# Tuning a minibinder against a Spiroplasma PPC domain protein

The target is a PPC domain-containing DNA-binding protein from an unclassified Spiroplasma, or possibly one domain of it.

Target sequence: MKLKMLQSNVYALRLEVEEEIVSTLEKIMLEKQWGFCQIQGIGAVKNCTLGYYVLERQDYDWVTISEMLELTSAMGSIAWDAMNPNIPLVHCHITVGNSEHKPFAGHLKSADIALTGEFFITVVSKEKVFRKIIPPHNIKLWDLN

Starting binder: NIYFNDAQERFLRLLIFNPDLLEQFLKHPKQPSKDVKEFAEFIEKKKPKNPDEAITEFLKERPKFSEKDVLSIVNDMIKDFSEKIKKQ

This is the structural model for those sequences.
């Protein structure tokens, strides 16, 4: 990957072939020790695992699409885990398109870069923002109190 | 299939997809516990493709461990890794 500061709180990131999006963003967060980031990007991916949160089961359904897809949008944040406060947490939703231009969308678990990934990272706080389970939900939410 | 909590799965993906972080962990002067070291060295050597493969292949090659034992090892490794990596 290549990371370039554009201004005091804005970075351009280019992900390279075979890099996995979520874990690479988490590695950058670990190395930089930023408090809270907004992310957005585009590119091309493969082995994309997408989730849909099924409310009545309080759990995700996952699908993995092995072929190359256009990453037409990625939008999310990088925060920290309240239960493991030195572990970063990426939360990202994406839309992808296949060779027939059919869209698929969902919560991103994992996707490998097939060609390039081009992201902006905006550092929105130097103070750590945490995610934790807030009842009645069983998923981690931003703790903004 | 192996049942992970979210933290365990994310951490294993972090190491599997970023082997330089795992190398930094193993080269740190403060060595991890024997079991954490054995699991970390297994990942470094075998280069599993995902967390399920990492644990499944480790259990197959190290039958003295249960699934519960390995998930506990992952929790211990998260704590130890977090302290080591934040000091750069």
């Amino acid at each position: 990957m290549k990371l370039k500061m554009l201004q005091s709180n804005v970075y351009a990131l280019r992900l390279e072939v075979e890099e996995e999006i979520v874990s690479t963003l988490e590695k950058i967060m670990l190395e930089k020790q930023w408090g809270f980031c907004q992310i957005q990007g585009i590119g091309a991916v493969k082995n994309c695992t997408l989730g849909y949160y099924v409310l009545e089961r309080q759990d995700y359904d996952w699908v993995t699409i092995s072929e190359m897809l256009e990453l037409t949008s990625a939008m999310g944040s990088i925060a920290w885990d309240a239960m493991n406060p030195n572990i970063p947490l990426v939360h990202c939703h994406i839309t992808v398109g296949n060779s027939e231009h059919k869209p698929f969308a969902g919560h991103l678990k994992s996707a490998d870069i097939a060609l390039t990934g081009e992201f902006f990272i905006t550092v929105v706080s130097k103070e750590k923002v945490f995610r934790k389970i807030i009842p009645p939900h069983n998923i981690k939410l931003w703790d903004l109190n | 299939n192996i049942y992970f909590n979210d933290a365990q799965e994310r951490f294993l993906r972090l190491l599997i997809f970023n082997p330089d972080l795992l190398e930094q962990f193993l080269k740190h002067p403060k060595q991890p516990s024997k079991d954490v070291k054995e699991f970390a060295e297994f990942i470094e050597k075998k280069k599993p493709k995902n967390p399920d493969e990492a644990i499944t292949e480790f259990l197959k090659e190290r039958p003295k461990f249960s699934e519960k034992d390995v998930l506990s090892i992952v929790n211990d490794m998260i704590k130890d890794f977090s302290e080591k990596i934040k000091k750069q």

All structures and binding changes here are computed predictions, and none was confirmed by measurement.

## The helical contacts and the target's Asn84–Ile87 loop

Round 1: What does F17H+S82N do to the starting binder?

Prediction: Predicted affinity rises, and this becomes the reference, the design on which further mutations are made. In helix 1, His17 keeps phenylalanine's contact with target Glu20 but not Ser23. In helix 5, Ser82 only rested against target Asn86, whereas Asn82 forms backbone-mediated hydrogen bonds with it and touches target Asn84 and Ile87. That fuller grip may explain the gain, though neither mutation is tested alone.

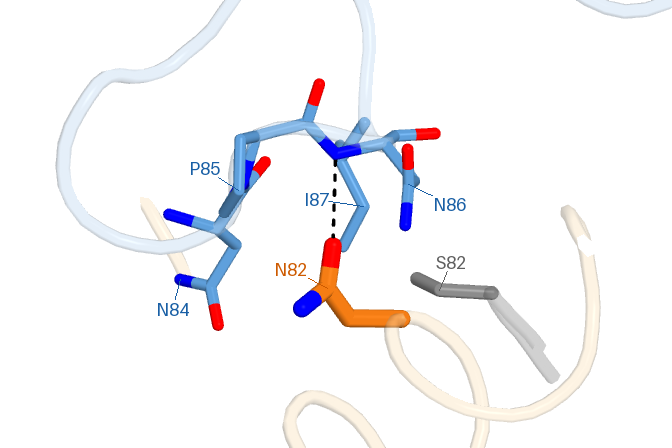
S82N beside target Asn84, Asn86 and Ile87, with the old side chain gray, the new one orange and target residues blue. Only one of the repeated predictions is pictured each time, with dashes for its possible hydrogen bonds; only those that persist from model to model count as bonds in the text.

Round 2: How does D20N, in helix 2, fare?

Prediction: It is expected to hurt badly. Binder Asp20 forms a salt bridge with target Lys27, despite lying near the like-charged target Glu31. With neutral asparagine, the binder cannot be placed reliably. The side chains are similar in size, so the charge probably matters.

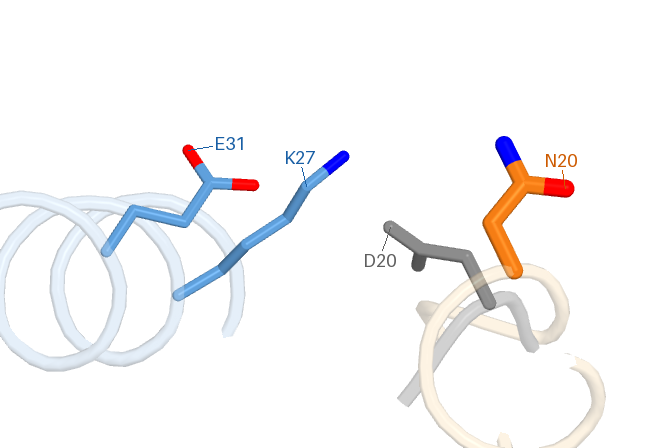
D20N with target Lys27 and Glu31.

Round 3: What about R13A+D20N+N82K?

Prediction: This is expected to be a much weaker binder. No dependable binding mode emerges. The mutations remove side chains that met target Lys109 and Ser110, Lys27, and the Asn86 loop, respectively. D20N alone does comparable damage, so the other two cannot be judged.

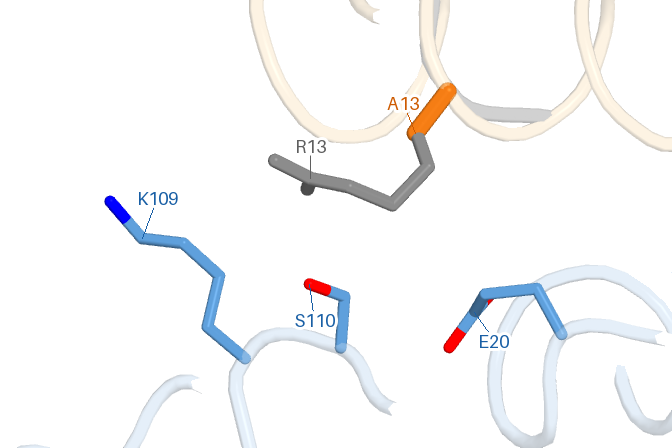
R13A overlaid on the reference pose, near target Glu20, Lys109 and Ser110.

Round 4: What follows from E9V+L14I+N82I?

Prediction: Predicted affinity falls steeply. Val9 loses glutamate's salt bridge to target Lys109, and Ile82 touches target Asn86 without asparagine's hydrogen bonds. Ile14 reaches target Leu30 as well as Glu26, and the binder shifts. The added nonpolar contact apparently cannot replace the polar ones.

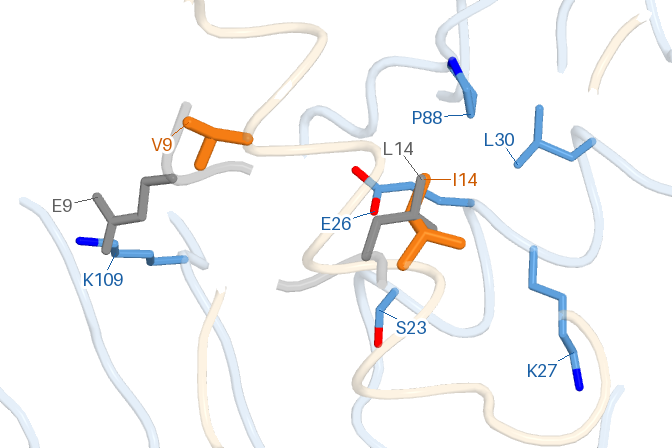
L14I and E9V with target Glu26, Leu30 and Lys109.

Round 5: How does L21I, in helix 2, compare?

Prediction: The variant is predicted to bind more tightly and becomes the reference. Leu21 touched target Lys27 and Leu30, while Ile21 touches only Lys27. Elsewhere, binder Leu14 gains target Leu30 and binder Arg10 gains target Leu89, so the benefit may be indirect.

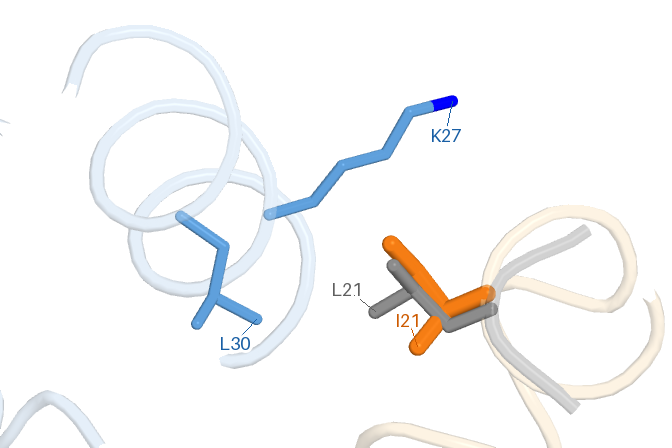
L21I beside target Lys27 and Leu30.

Round 6: What is the effect of D20N+I85R?

Prediction: The pair is predicted to be very harmful. The bridge to target Lys27 again loses its acid, and a charged side chain replaces binder Ile85, which lay against target Asn86. The binder's placement becomes uncertain, which D20N could explain by itself.

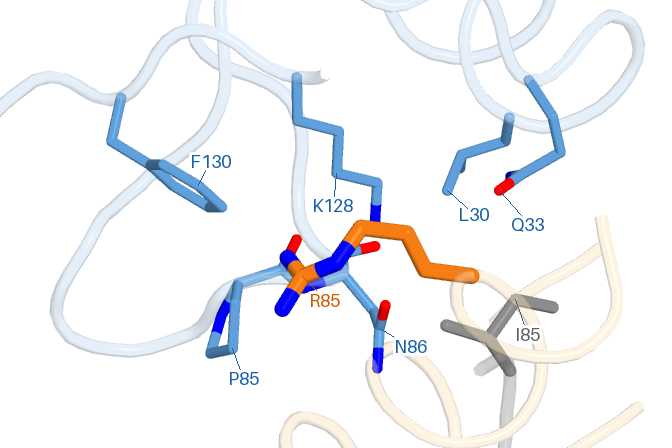
I85R overlaid on the reference pose, near target Leu30, Asn86 and Lys128.

## Helix 1, the following loop and helix 5

Round 7: Where does R13L+L14V+I85L lead?

Prediction: The design is predicted to bind far more weakly. Arg13 lay against target Ser110, but Leu13 only grazes target Ser23. Position 14 moves from target Leu30 to Ser23, Glu26 and Lys27, and position 85 from target Asn86 to Leu30. The binder shifts and its Glu9 loses the bridge to target Lys109, plausibly part of the cost.

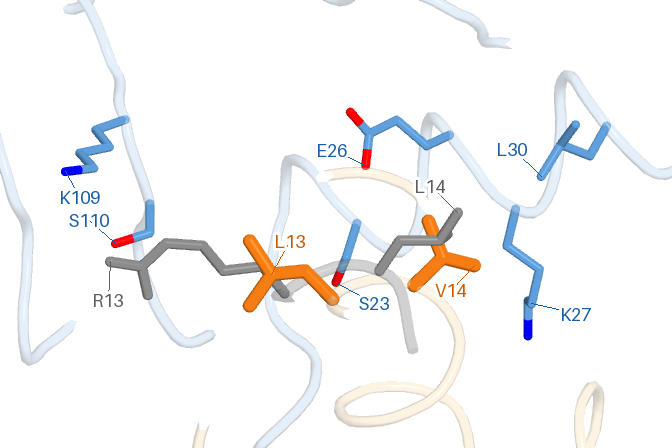
L14V and R13L with target Ser23, Leu30, Lys109 and Ser110.

Round 8: What does H17N+N18W change?

Prediction: Predicted affinity holds about level, and the reference stays. Position 17 trades target Glu20 for a hydrogen bond to Ser23. In the binder's loop, Trp18 covers more surface than asparagine and bonds to target Thr24 instead of the Ser23 backbone. Lost packing against target Ile87 and Leu30 may offset these gains.

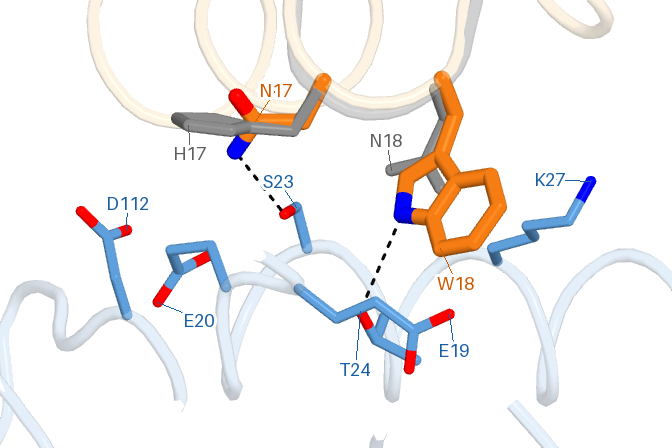
N18W and H17N with target Glu20, Ser23, Thr24 and Lys27.

Round 9: And K84Y, in helix 5?

Prediction: It is predicted to be harmless but no improvement, and is not kept. Neither lysine nor tyrosine makes lasting contact with the target here.

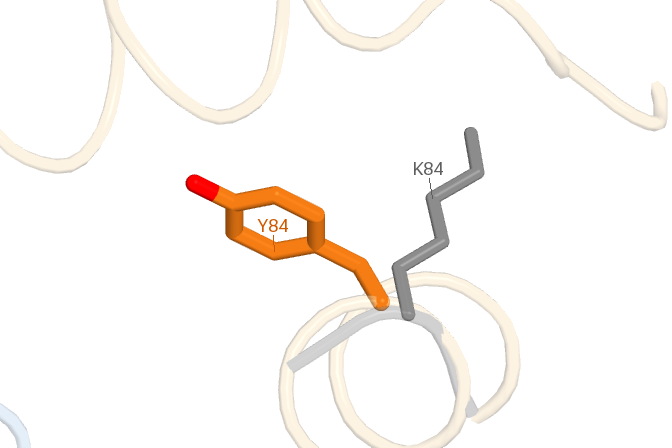
K84Y, with no target residue near enough to draw.

Round 10: How does the binder respond to D20S+K86L?

Prediction: Its predicted affinity falls sharply. Binder Leu86 touches target Asn86 just as lysine did, but Ser20 loses the bridge to target Lys27 and the binder shifts. The missing charge is the likelier cause.

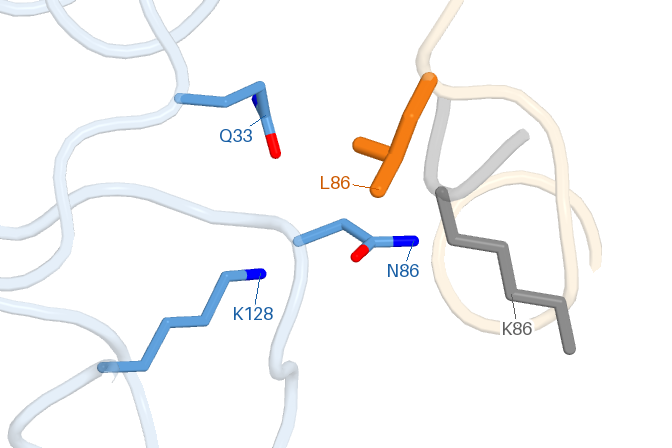
K86L near target Gln33, Asn86 and Lys128.

Round 11: What comes of E9F+R10E+D20E?

Prediction: Together they are expected to hurt greatly. No reliable complex emerges. Phe9 cannot form a salt bridge with target Lys109, Glu10 reverses the charge of an arginine that bonded to the target Val90 backbone, and binder Glu20 lengthens the acid facing target Lys27. Any of these could contribute.

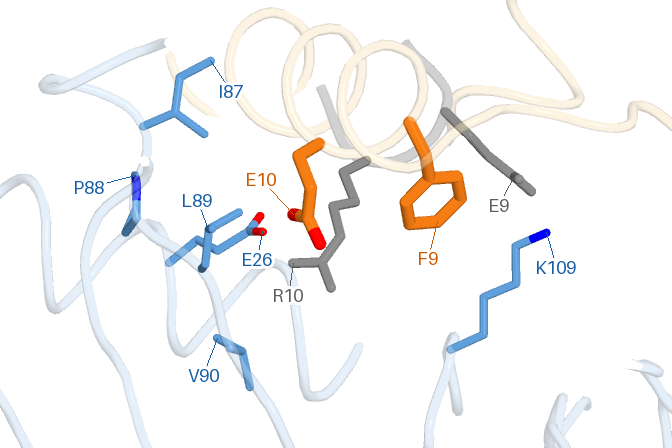
R10E and E9F with target Glu26, Leu89, Val90 and Lys109.

Round 12: What happens with A7D+N18H?

Prediction: This is expected to be a stronger binder, and it becomes the reference. Ala7 had no stable partner, whereas Asp7 forms a salt bridge with target Lys140, although target Asp81 is close. His18 retains asparagine's contacts with target Lys27 and the Ser23 backbone, adding packing and hydrogen bonds at Ser23 and Thr24. Either mutation, or both, may supply the gain.

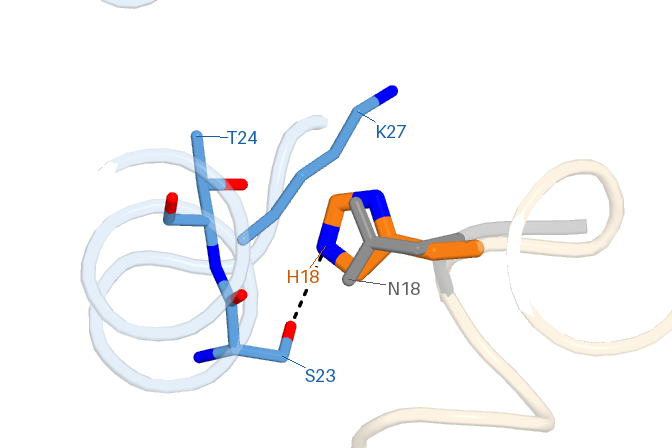
N18H with target Ser23, Thr24 and Lys27.

## The rim and the nonpolar contacts

Round 13: How does E9D+P63G turn out?

Prediction: Predicted affinity is about unchanged, and neither mutation is kept. The shorter Asp9 only brushes target Lys109, suggesting that glutamate's salt bridge is dispensable here. Binder loop position 63 has no regular target partner either way.

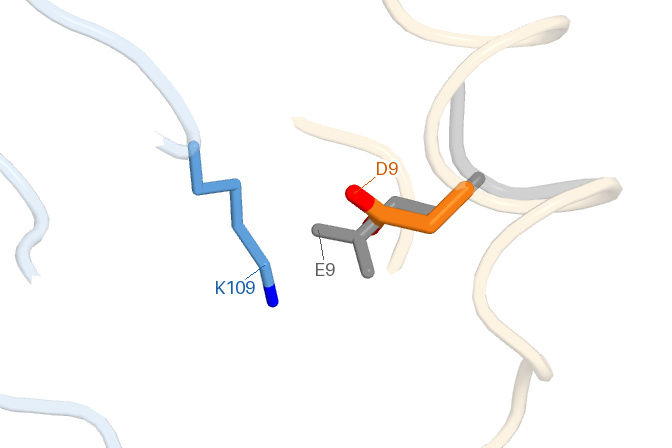
E9D beside target Lys109.

Round 14: What does I21L+N75D do?

Prediction: It is expected neither to help nor to hurt, so the reference stands. Both residues at binder position 21 touch target Lys27, and neither at 75 engages the target. Isoleucine's advantage in round 5 may therefore depend on the surrounding sequence.

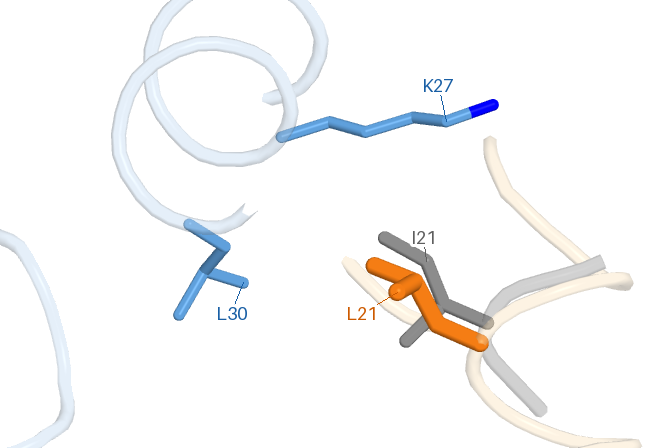
I21L with target Lys27 and Leu30.

Round 15: How about F11Y+N82W?

Prediction: The variant is predicted to bind much more weakly. Tyr11 loses phenylalanine's faint contact with target Ile87. Trp82 lies against target Leu30, Asn86 and Ile87 but lacks asparagine's hydrogen bonds. As in round 4, packing seems a poor substitute, though N82W is not isolated.

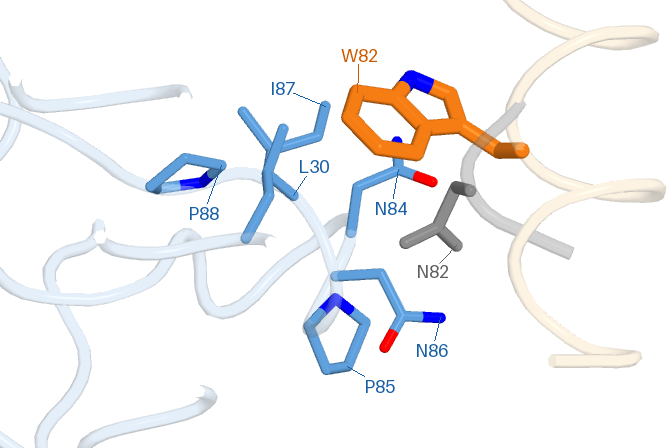
N82W with target Leu30, Asn84, Asn86 and Ile87.

Round 16: What results from F39L+K84Y+K86A?

Prediction: The set is predicted to be helpful and becomes the reference. Binder positions 39, in helix 3, and 84 still have no lasting target contact, while Ala86 grazes target Asn86 where lysine had no firm partner. Binder Asn82 adds a hydrogen bond to target Asn86, and binder Ile85 reaches target Leu30. The mutated residues' own contacts do not explain the gain.

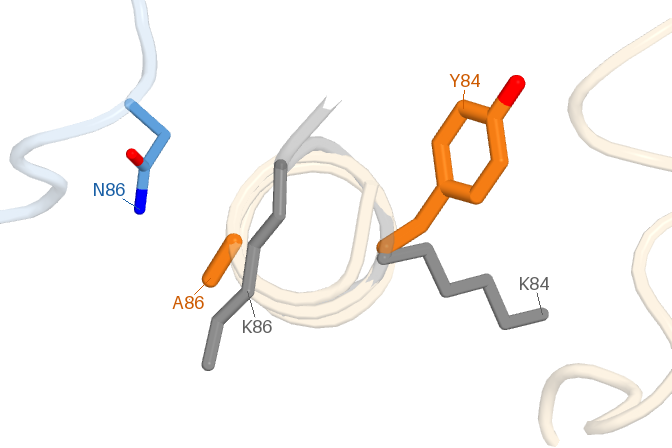
K86A and K84Y with target Asn86.

Round 17: What does L14A do in helix 1?

Prediction: Predicted affinity falls a long way. Leu14 rested on target Ser23, and with alanine the binder has no dependable placement. Leucine's bulk probably helps seat helix 1 against the target helix, or supports the binder's own fold.

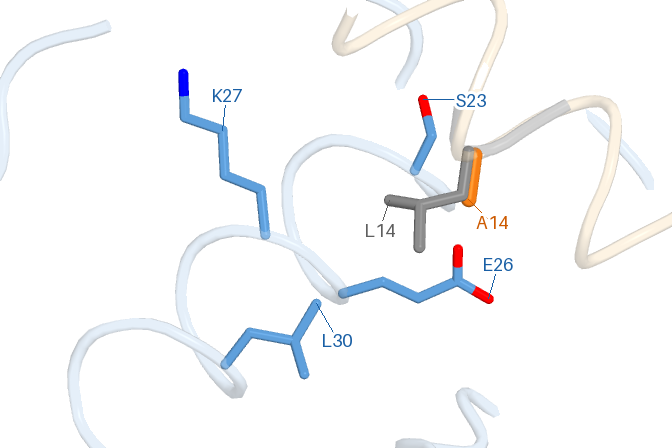
L14A overlaid on the reference pose, near target Ser23, Glu26, Lys27 and Leu30.

Round 18: How does D7S+H17I+F81N perform?

Prediction: It is expected to be a far weaker binder. Ser7 exchanges the bridge to target Lys140 for a hydrogen bond to target Asn84, and position 17 moves from target Glu20 to Ser23. Binder Phe81 lay against target Leu30 and Ile87, whereas Asn81 bonds to target Asn86. The new hydrogen bonds seem not to repay the lost charge pair and nonpolar packing.

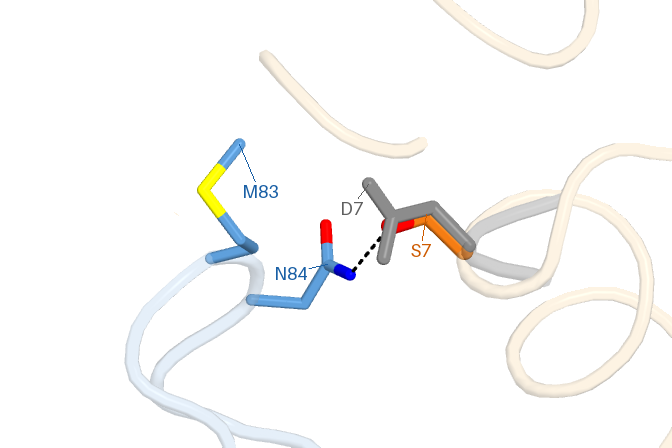
D7S near target Met83 and Asn84, with the old binder overlaid on the new pose.

Round 19: What is the outcome of F11K+D20E?

Prediction: The pair is predicted to be severely harmful. The binder cannot be positioned with confidence. Lys11 brings a charge where phenylalanine brushed target Ile87, and the longer acid at binder position 20 may fit target Lys27 poorly. Their effects cannot be separated.

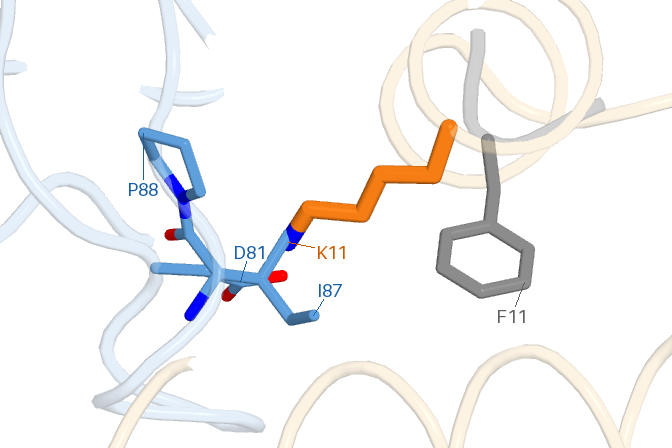
F11K overlaid on the reference pose, near target Asp81, Ile87 and Pro88.

## The whole interface

The best design comes from round 16 and is predicted to bind far more tightly than the start, with a confidently modelled interface. It carries A7D+F17H+N18H+L21I+F39L+S82N+K84Y+K86A.

Final binder: NIYFNDDQERFLRLLIHHPDILEQFLKHPKQPSKDVKELAEFIEKKKPKNPDEAITEFLKERPKFSEKDVLSIVNDMIKDFNEYIAKQ

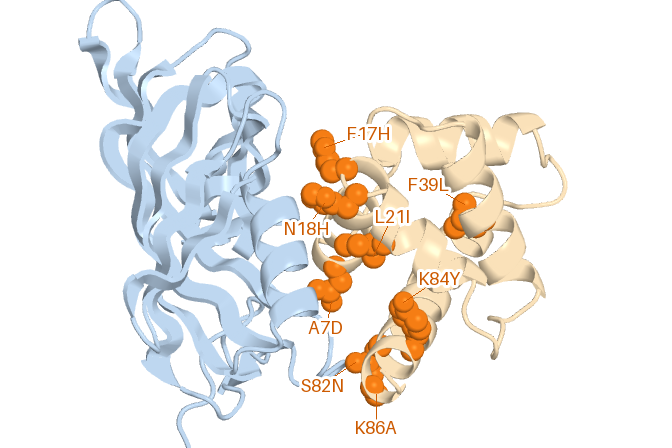
The final complex, with the target pale blue, the binder pale orange and side chains that differ from the start as orange spheres.

Against the target's Ser23–Glu31 helix, the predictions favor an aspartate at binder position 20 to pair with target Lys27, and a full-sized leucine at 14. Single mutations support both. Histidine at 18 suits target Ser23 and Thr24, while position 21 takes isoleucine or, in some settings, leucine.

At the target's Asn84–Ile87 loop, they favor a hydrogen-bonding asparagine at binder position 82, with nonpolar Phe81 and Ile85 reaching target Leu30. Along helix 1, binder Asp7 pairs with target Lys140, Arg10 meets target Glu26 and Leu89, Arg13 meets target Lys109 and Ser110, and His17 meets target Glu20. These preferences rest on combined mutations and are less certain.

The predictions argue against neutralizing binder Asp20 or shrinking Leu14. More tentatively, they also disfavor lengthening Asp20, reversing the charge of Arg10, making Phe11 or Phe81 more polar, and trading the hydrogen bonds of Asn82 for bulk.